Researcher: The surface in question is a mostly helical face, with a short loop, on a DUF4296 domain-containing protein from Pontibacter. The binder is a nanobody.

Target: MIPQPKMVRILADIHTVEALIEQHVSYPDTALMVFNKEQADILEKHGVKQEEFKATYDYYLNHIAEMDKLYEIVVDTLSVRESKEQAAQGIQPQEQDPAPAGPVPPTVN

Starting nanobody: QLQLVESGGGLVQAGGSMRLSCAASRNLYDDFVGWHRQAPGKQRELVAKISGDSITYADSVKGRFTISRDNTKNTVYLQMNSLKVEDTAVYYCAAIDFKELNSYWGQGTQVTVSS

Modeller: All structures and outcomes here are computed from models of the interface, not measured. Numbering runs sequentially along each chain, without an antibody scheme. Swapped residues are always the nanobody's, and the partners they touch are the target's.

Researcher: The start has no reliable pose, so its contacts are unknown. What does A95Q+F98R in CDR3 do?

Modeller: Predicted affinity is lower. The placement remains uncertain, so no contacts explain it.

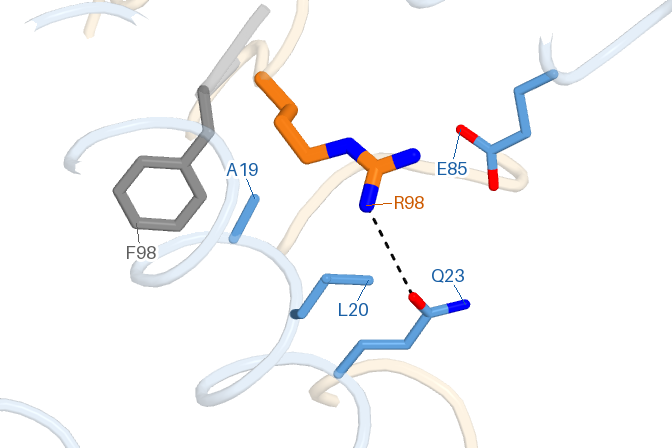
F98R near target Leu20, Gln23 and Glu85, old binder overlaid on the new pose, with old side chains gray, new ones orange and target residues blue. Each close-up shows one of several predicted models, with close polar atoms joined by dashes; the text counts only contacts that most of the models share.

Researcher: And I96Q+L101H, also in CDR3?

Modeller: This too is expected to reduce affinity, again without a trustworthy pose. The start stays.

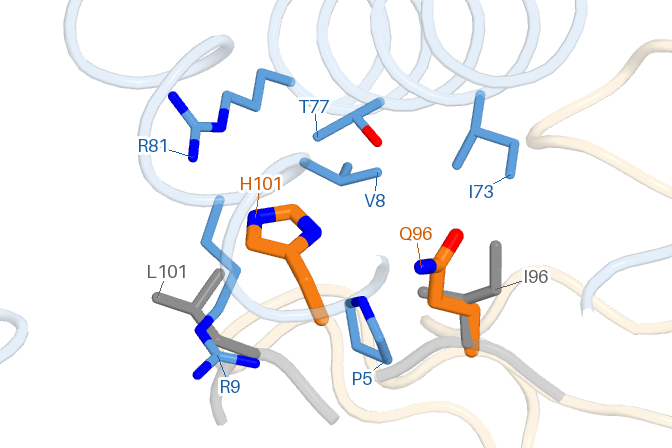
I96Q+L101H near target Val8, Ile73 and Arg81, old binder overlaid on the new pose.

Researcher: What about K49L+N102R, in CDR2 and CDR3?

Modeller: Predicted affinity is far higher, making this the best design so far. A defined pose appears, with Leu49 against target Val25 and Arg102 in a salt bridge with Glu85. Both pairings suit their partners, but neither swap can be credited alone.

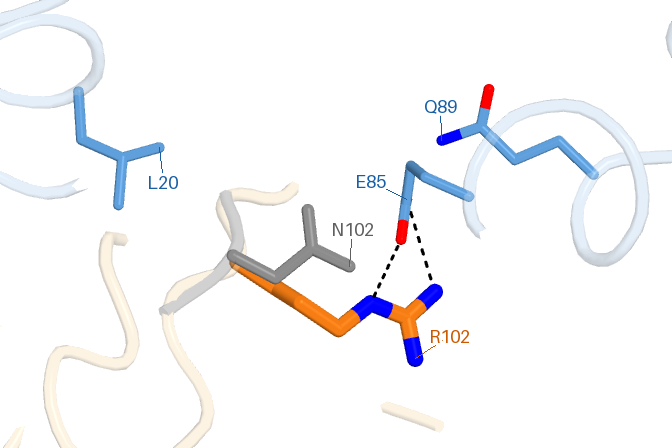
N102R with target Leu20, Glu85 and Gln89.

Researcher: Thr56 in CDR2 now rests on target Tyr27. What does T56G do?

Modeller: It is expected to enhance affinity and is kept. Gly56 has no steady partner, but binder Leu49 gains Tyr27 and Thr30, while binder Phe32 loses Val34. Removing the side chain may let CDR2 settle closer to the target's loop.

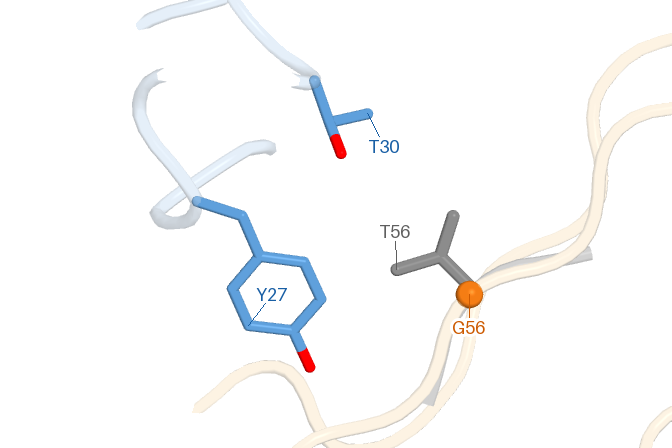
T56G with target Tyr27 and Thr30.

Researcher: Phe32 in CDR1 touches target Val25. How does F32V fare?

Modeller: Predicted affinity rises, and the swap carries forward. Val32 meets Val34, binder Leu49 trades Tyr27 for Val25, and binder Val47 gains a backbone hydrogen bond to Tyr27. The smaller side chain probably makes room for its neighbours.

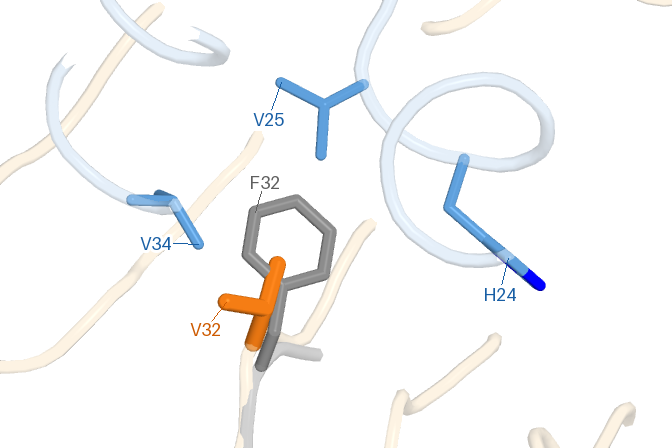
F32V with target His24, Val25 and Val34.

Researcher: Gly56 only grazes target Tyr27. What about G56Y?

Modeller: Predicted affinity is lower, so glycine stays. Tyr56 reaches Thr30, but binder Val47 loses its bond to Tyr27, Leu49 leaves Thr30, and Ser54 leaves Met33. As with threonine, a side chain here seems to obstruct the surrounding fit.

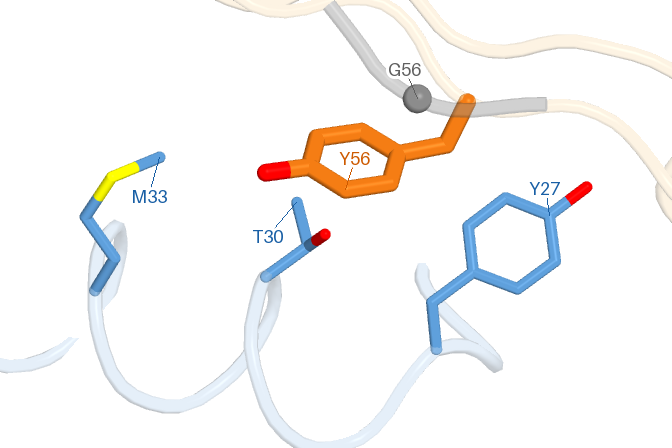
G56Y with target Tyr27, Thr30 and Met33.

Researcher: Phe98 lies against target Val17, Ile21, Val34 and Glu38, and Leu101 against Asp13 and Thr16. What happens with F98N+L101Y?

Modeller: The pair is expected to reduce affinity sharply, and no reliable pose remains. Small, polar asparagine probably cannot cover the ring's largely hydrophobic patch, though the bulkier Tyr101 may contribute.

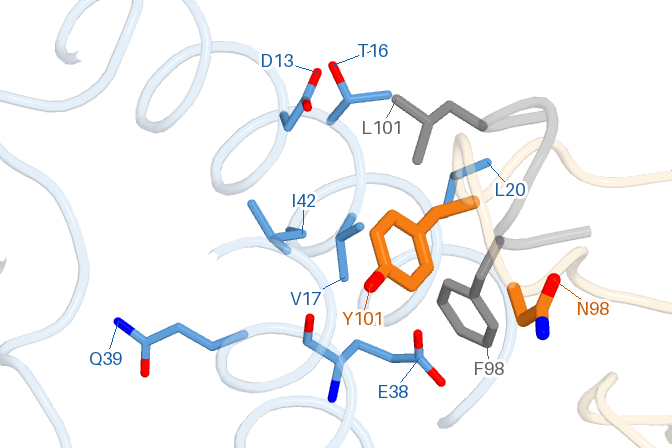
F98N+L101Y overlaid on the earlier pose, near target Asp13, Val17 and Glu38.

Researcher: Ser103 in CDR3 sits against target His24 and hydrogen-bonds to it. And S103R?

Modeller: Predicted affinity is far lower. The nanobody adopts another pose, where Arg103 pairs with Asp68. Arginine may be too long for serine's place, and a new salt bridge need not repay the loss of the original fit.

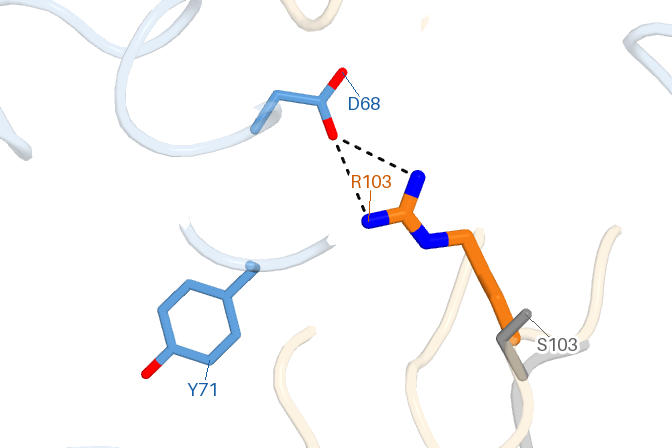
S103R with target Asp68 and Tyr71, old binder overlaid on the new pose.

Researcher: Tyr57 in CDR2 just brushes target Tyr27. What does Y57V do?

Modeller: Predicted affinity is essentially unchanged, so Tyr57 stays. Val57 is equally peripheral, although binder Leu49 regains Tyr27. This side chain appears to matter little.

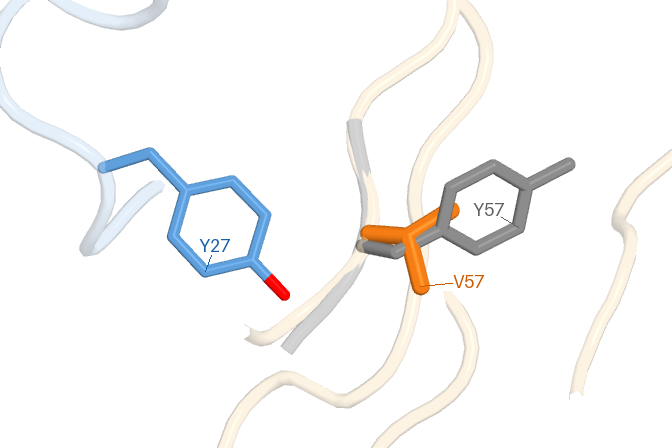
Y57V with target Tyr27.

Researcher: Also in CDR2, Ser51 hardly reaches target Val34, and Ser54 touches Met33. What about S51Y+S54E?

Modeller: With higher predicted affinity, this becomes the best design so far. Tyr51 spreads across Met33, Val34, Lys37 and Glu38, hydrogen-bonding to Glu38, while Glu54 keeps Met33. The added coverage suggests tyrosine contributes, though the swaps are not separated.

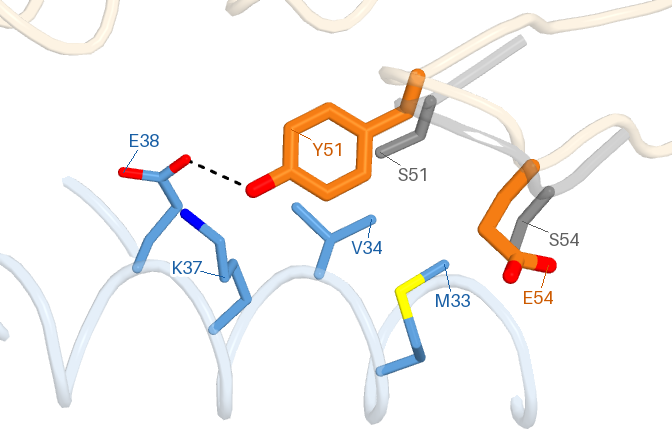
S51Y+S54E with target Met33, Val34, Lys37 and Glu38.

Researcher: Ile96 contacts target Leu20 and His24, and Ser103 bonds to that histidine. How does I96L+S103R do?

Modeller: Predicted affinity falls steeply. Leu96 keeps both partners, but Arg103 touches His24 without the hydrogen bond. The pose shifts: binder Phe98 and Leu101 gain Leu20, while packing is lost between His36 and target His24, Leu101 and Asp13, and Arg102 and Glu85. Arginine is a likely cause, given its effect alone.

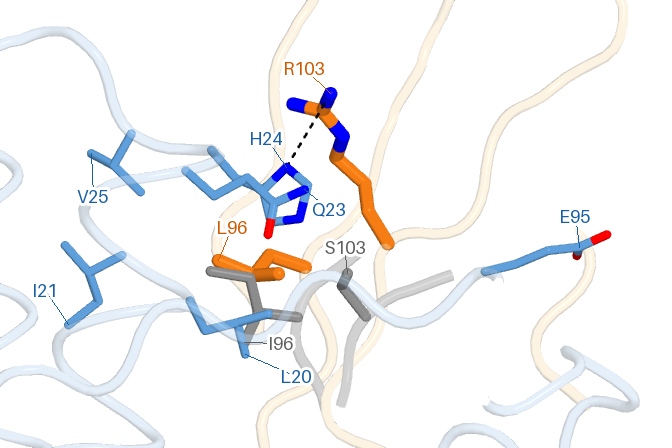
I96L+S103R with target Leu20, Gln23 and His24.

Researcher: And E54F+I96S, where Glu54 touches target Met33 and Ile96 covers Leu20 and His24?

Modeller: That variant has much lower predicted affinity. Phe54 reaches Thr30 and Met33, and binder Val32 and Phe98 gain Val25 and Leu20 respectively, but Ser96 scarcely meets its partners. Losing hydrophobic bulk at 96 plausibly outweighs the gains.

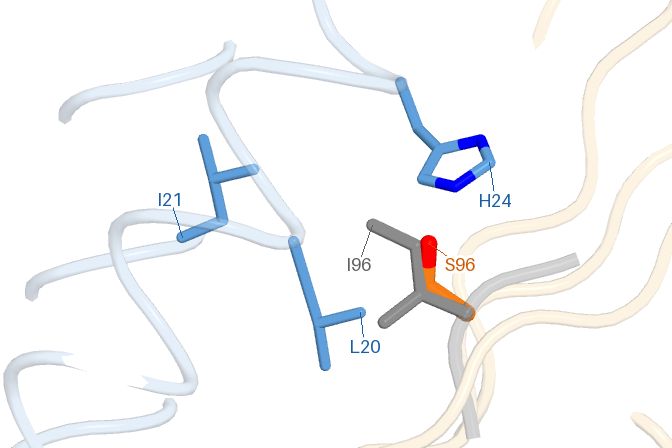
I96S with target Leu20, Ile21 and His24.

Researcher: Val32 rests on target Val34, and Ser103 on His24. What comes of V32Y+S103R?

Modeller: It is expected to reduce affinity. The nanobody binds differently in the model, with Tyr32 against Met67, Asp68 and Tyr71. Asp68 takes hydrogen bonds from Tyr32 and a salt bridge from Arg103. Both larger residues may fit the original site poorly.

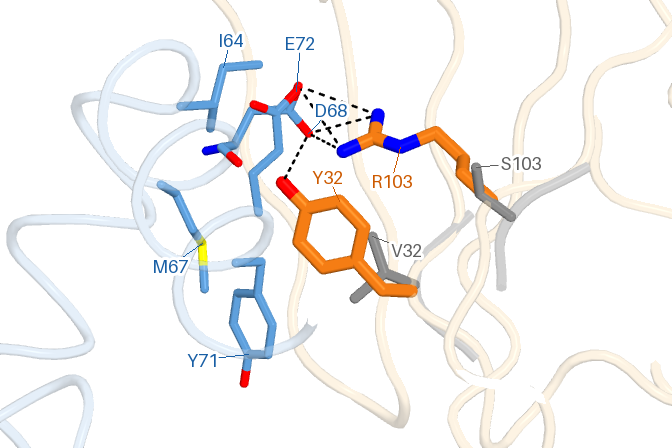
V32Y+S103R with target Met67, Asp68 and Tyr71, old binder overlaid on the new pose.

Researcher: What about I96L+R102K? Ile96 covers target Leu20 and His24, and Arg102 pairs with Glu85.

Modeller: Predicted affinity is lower. Leu96 retains its partners, and Lys102 touches Glu85 without a salt bridge. Arginine's reach and broad charged group may matter, although leucine's different branching could also cost something.

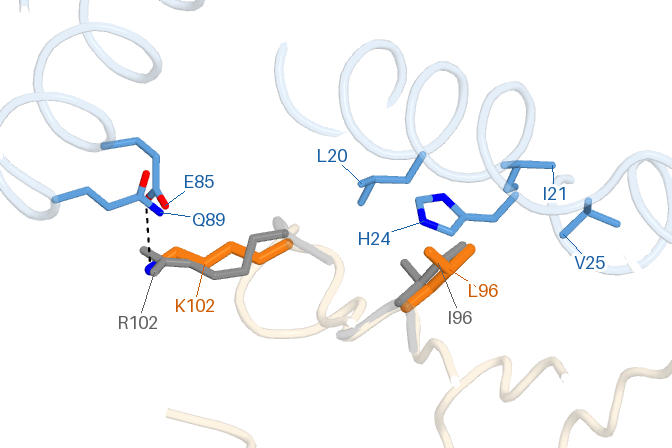
I96L+R102K with target Leu20, His24 and Glu85.

Researcher: Y51F+I96L changes that same isoleucine and the tyrosine bonded to target Glu38. What follows?

Modeller: A large drop in predicted affinity. Phe51 keeps Met33, Val34 and Lys37 but loses Glu38 entirely, while Leu96 keeps Leu20 and His24. The missing hydroxyl is a plausible reason, but I96L never appears alone, so its share is unknown.

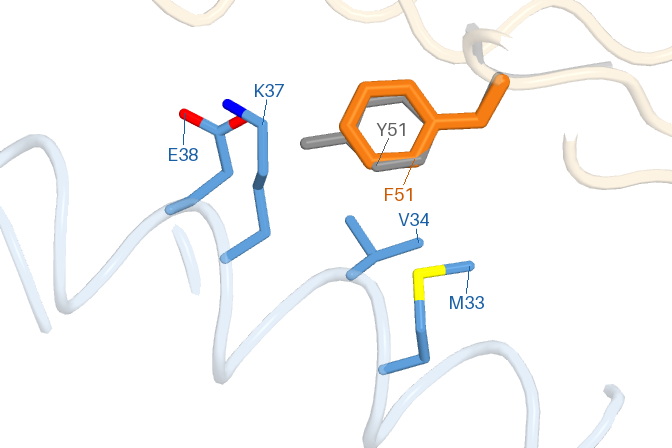
Y51F with target Met33, Val34, Lys37 and Glu38.

Researcher: Ala58 in CDR2 makes a backbone hydrogen bond to target Tyr27, and Leu101 touches Asp13. And A58T+L101F?

Modeller: Predicted affinity goes down. Thr58 keeps the bond and adds packing against Tyr27, and Phe101 reaches Asp13, Thr16 and Val17. These added contacts do not explain the decline.

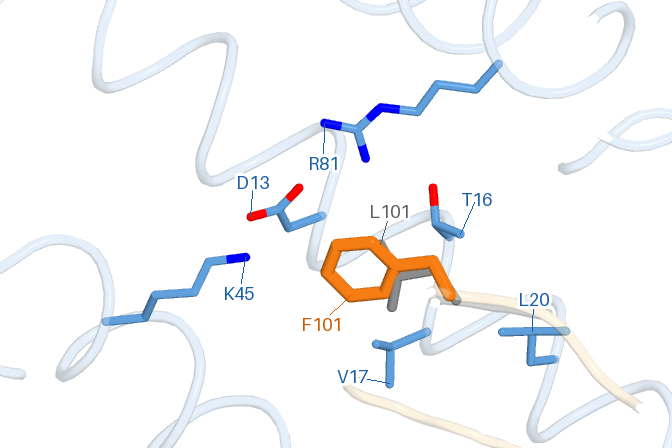
L101F with target Asp13, Thr16 and Val17.

Researcher: Leu49 sits among target Val25, Tyr27 and Thr30, and Arg102 pairs with Glu85. What does L49K+R102K do?

Modeller: It is expected to reduce affinity greatly. Lys49 keeps Tyr27 and hydrogen-bonds to Thr30 but loses Val25, and Lys102 only skims Leu20 and Glu85. A charge in a hydrophobic spot and a lost salt bridge probably both hurt.

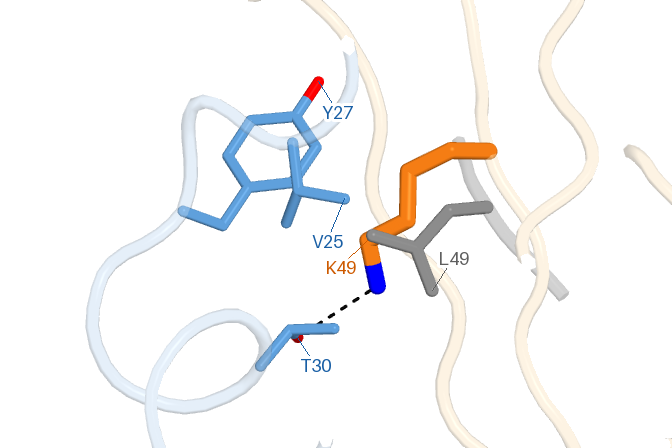
L49K with target Val25, Tyr27 and Thr30.

Researcher: How about A58M+F98R, with Ala58 bonded to target Tyr27 and Phe98 on the patch around Ile21?

Modeller: Predicted affinity is far lower. Met58 keeps the bond and leans on Tyr27. Arg98 retains Glu38 and forms a salt bridge with Asp41, but leaves Val17, Ile21 and Val34. Binder Leu101 gains Val17, while Val32 loses Val34 and Leu49 loses Tyr27. The charge pair seems a poor substitute for hydrophobic packing.

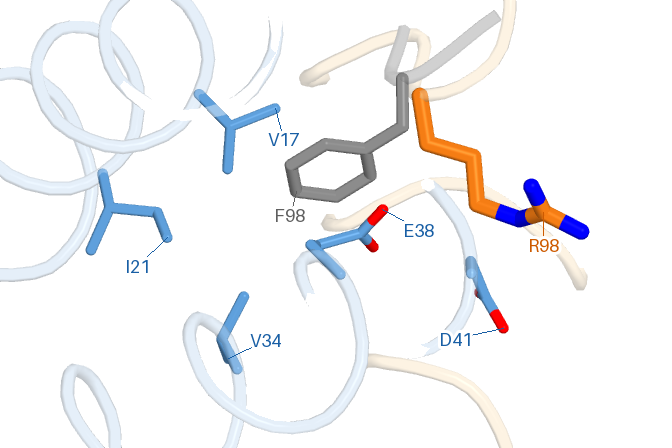
F98R with target Val17, Ile21, Val34, Glu38 and Asp41.

Researcher: And V32P+R102D, at the contacts with target Val34 and Glu85?

Modeller: Expected affinity drops a long way. Pro32 makes only glancing contact with Val25 and Val34, and Asp102 puts a negative charge beside Glu85. Repulsion likely compounds the weaker packing.

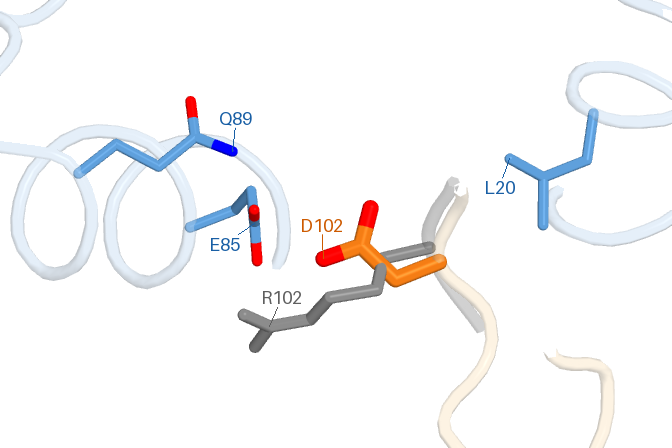
R102D with target Leu20, Glu85 and Gln89.

Researcher: Which design is best overall?

Modeller: The one carrying F32V+K49L+S51Y+S54E+T56G+N102R, with a confidently modelled interface and far higher predicted affinity than the start.

Its sequence: QLQLVESGGGLVQAGGSMRLSCAASRNLYDDVVGWHRQAPGKQRELVALIYGDEIGYADSVKGRFTISRDNTKNTVYLQMNSLKVEDTAVYYCAAIDFKELRSYWGQGTQVTVSS

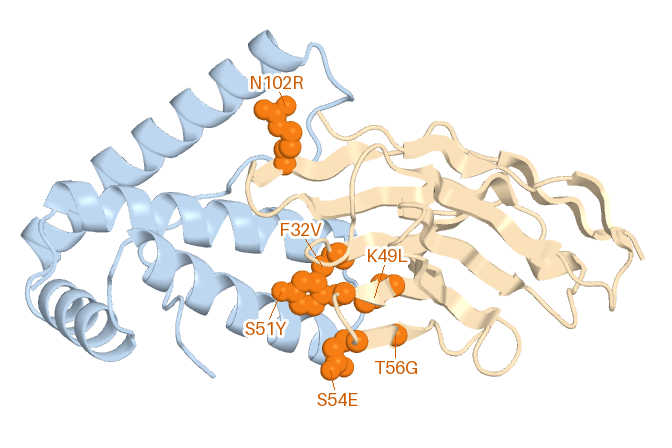
The final complex, target pale blue and binder pale orange, with side chains that differ from the start as orange spheres.

Researcher: What does this target want from a binder?

Modeller: The predictions favor hydrophobic side chains at the centre: Phe98 on target Val17, Ile21 and Val34, Ile96 on Leu20 and His24, Leu49 on Val25 and Tyr27, and a compact Val32 on Val34. Around these, they favor specific polar pairs: Tyr51 with target Glu38, Arg102 with Glu85, and a small Ser103 with His24, which binder His36 and Trp105 also touch. Binder Leu46, Val47 and Ala58 hold target Tyr27 through backbone hydrogen bonds, and glycine suits nearby position 56.

They disfavor bulk at binder positions 32, 56 and 103, polar or charged replacements at 49, 96 and 98, and lysine or aspartate at 102. Several of these preferences rest on paired swaps, so they are less certain than those at 32, 56 and 103.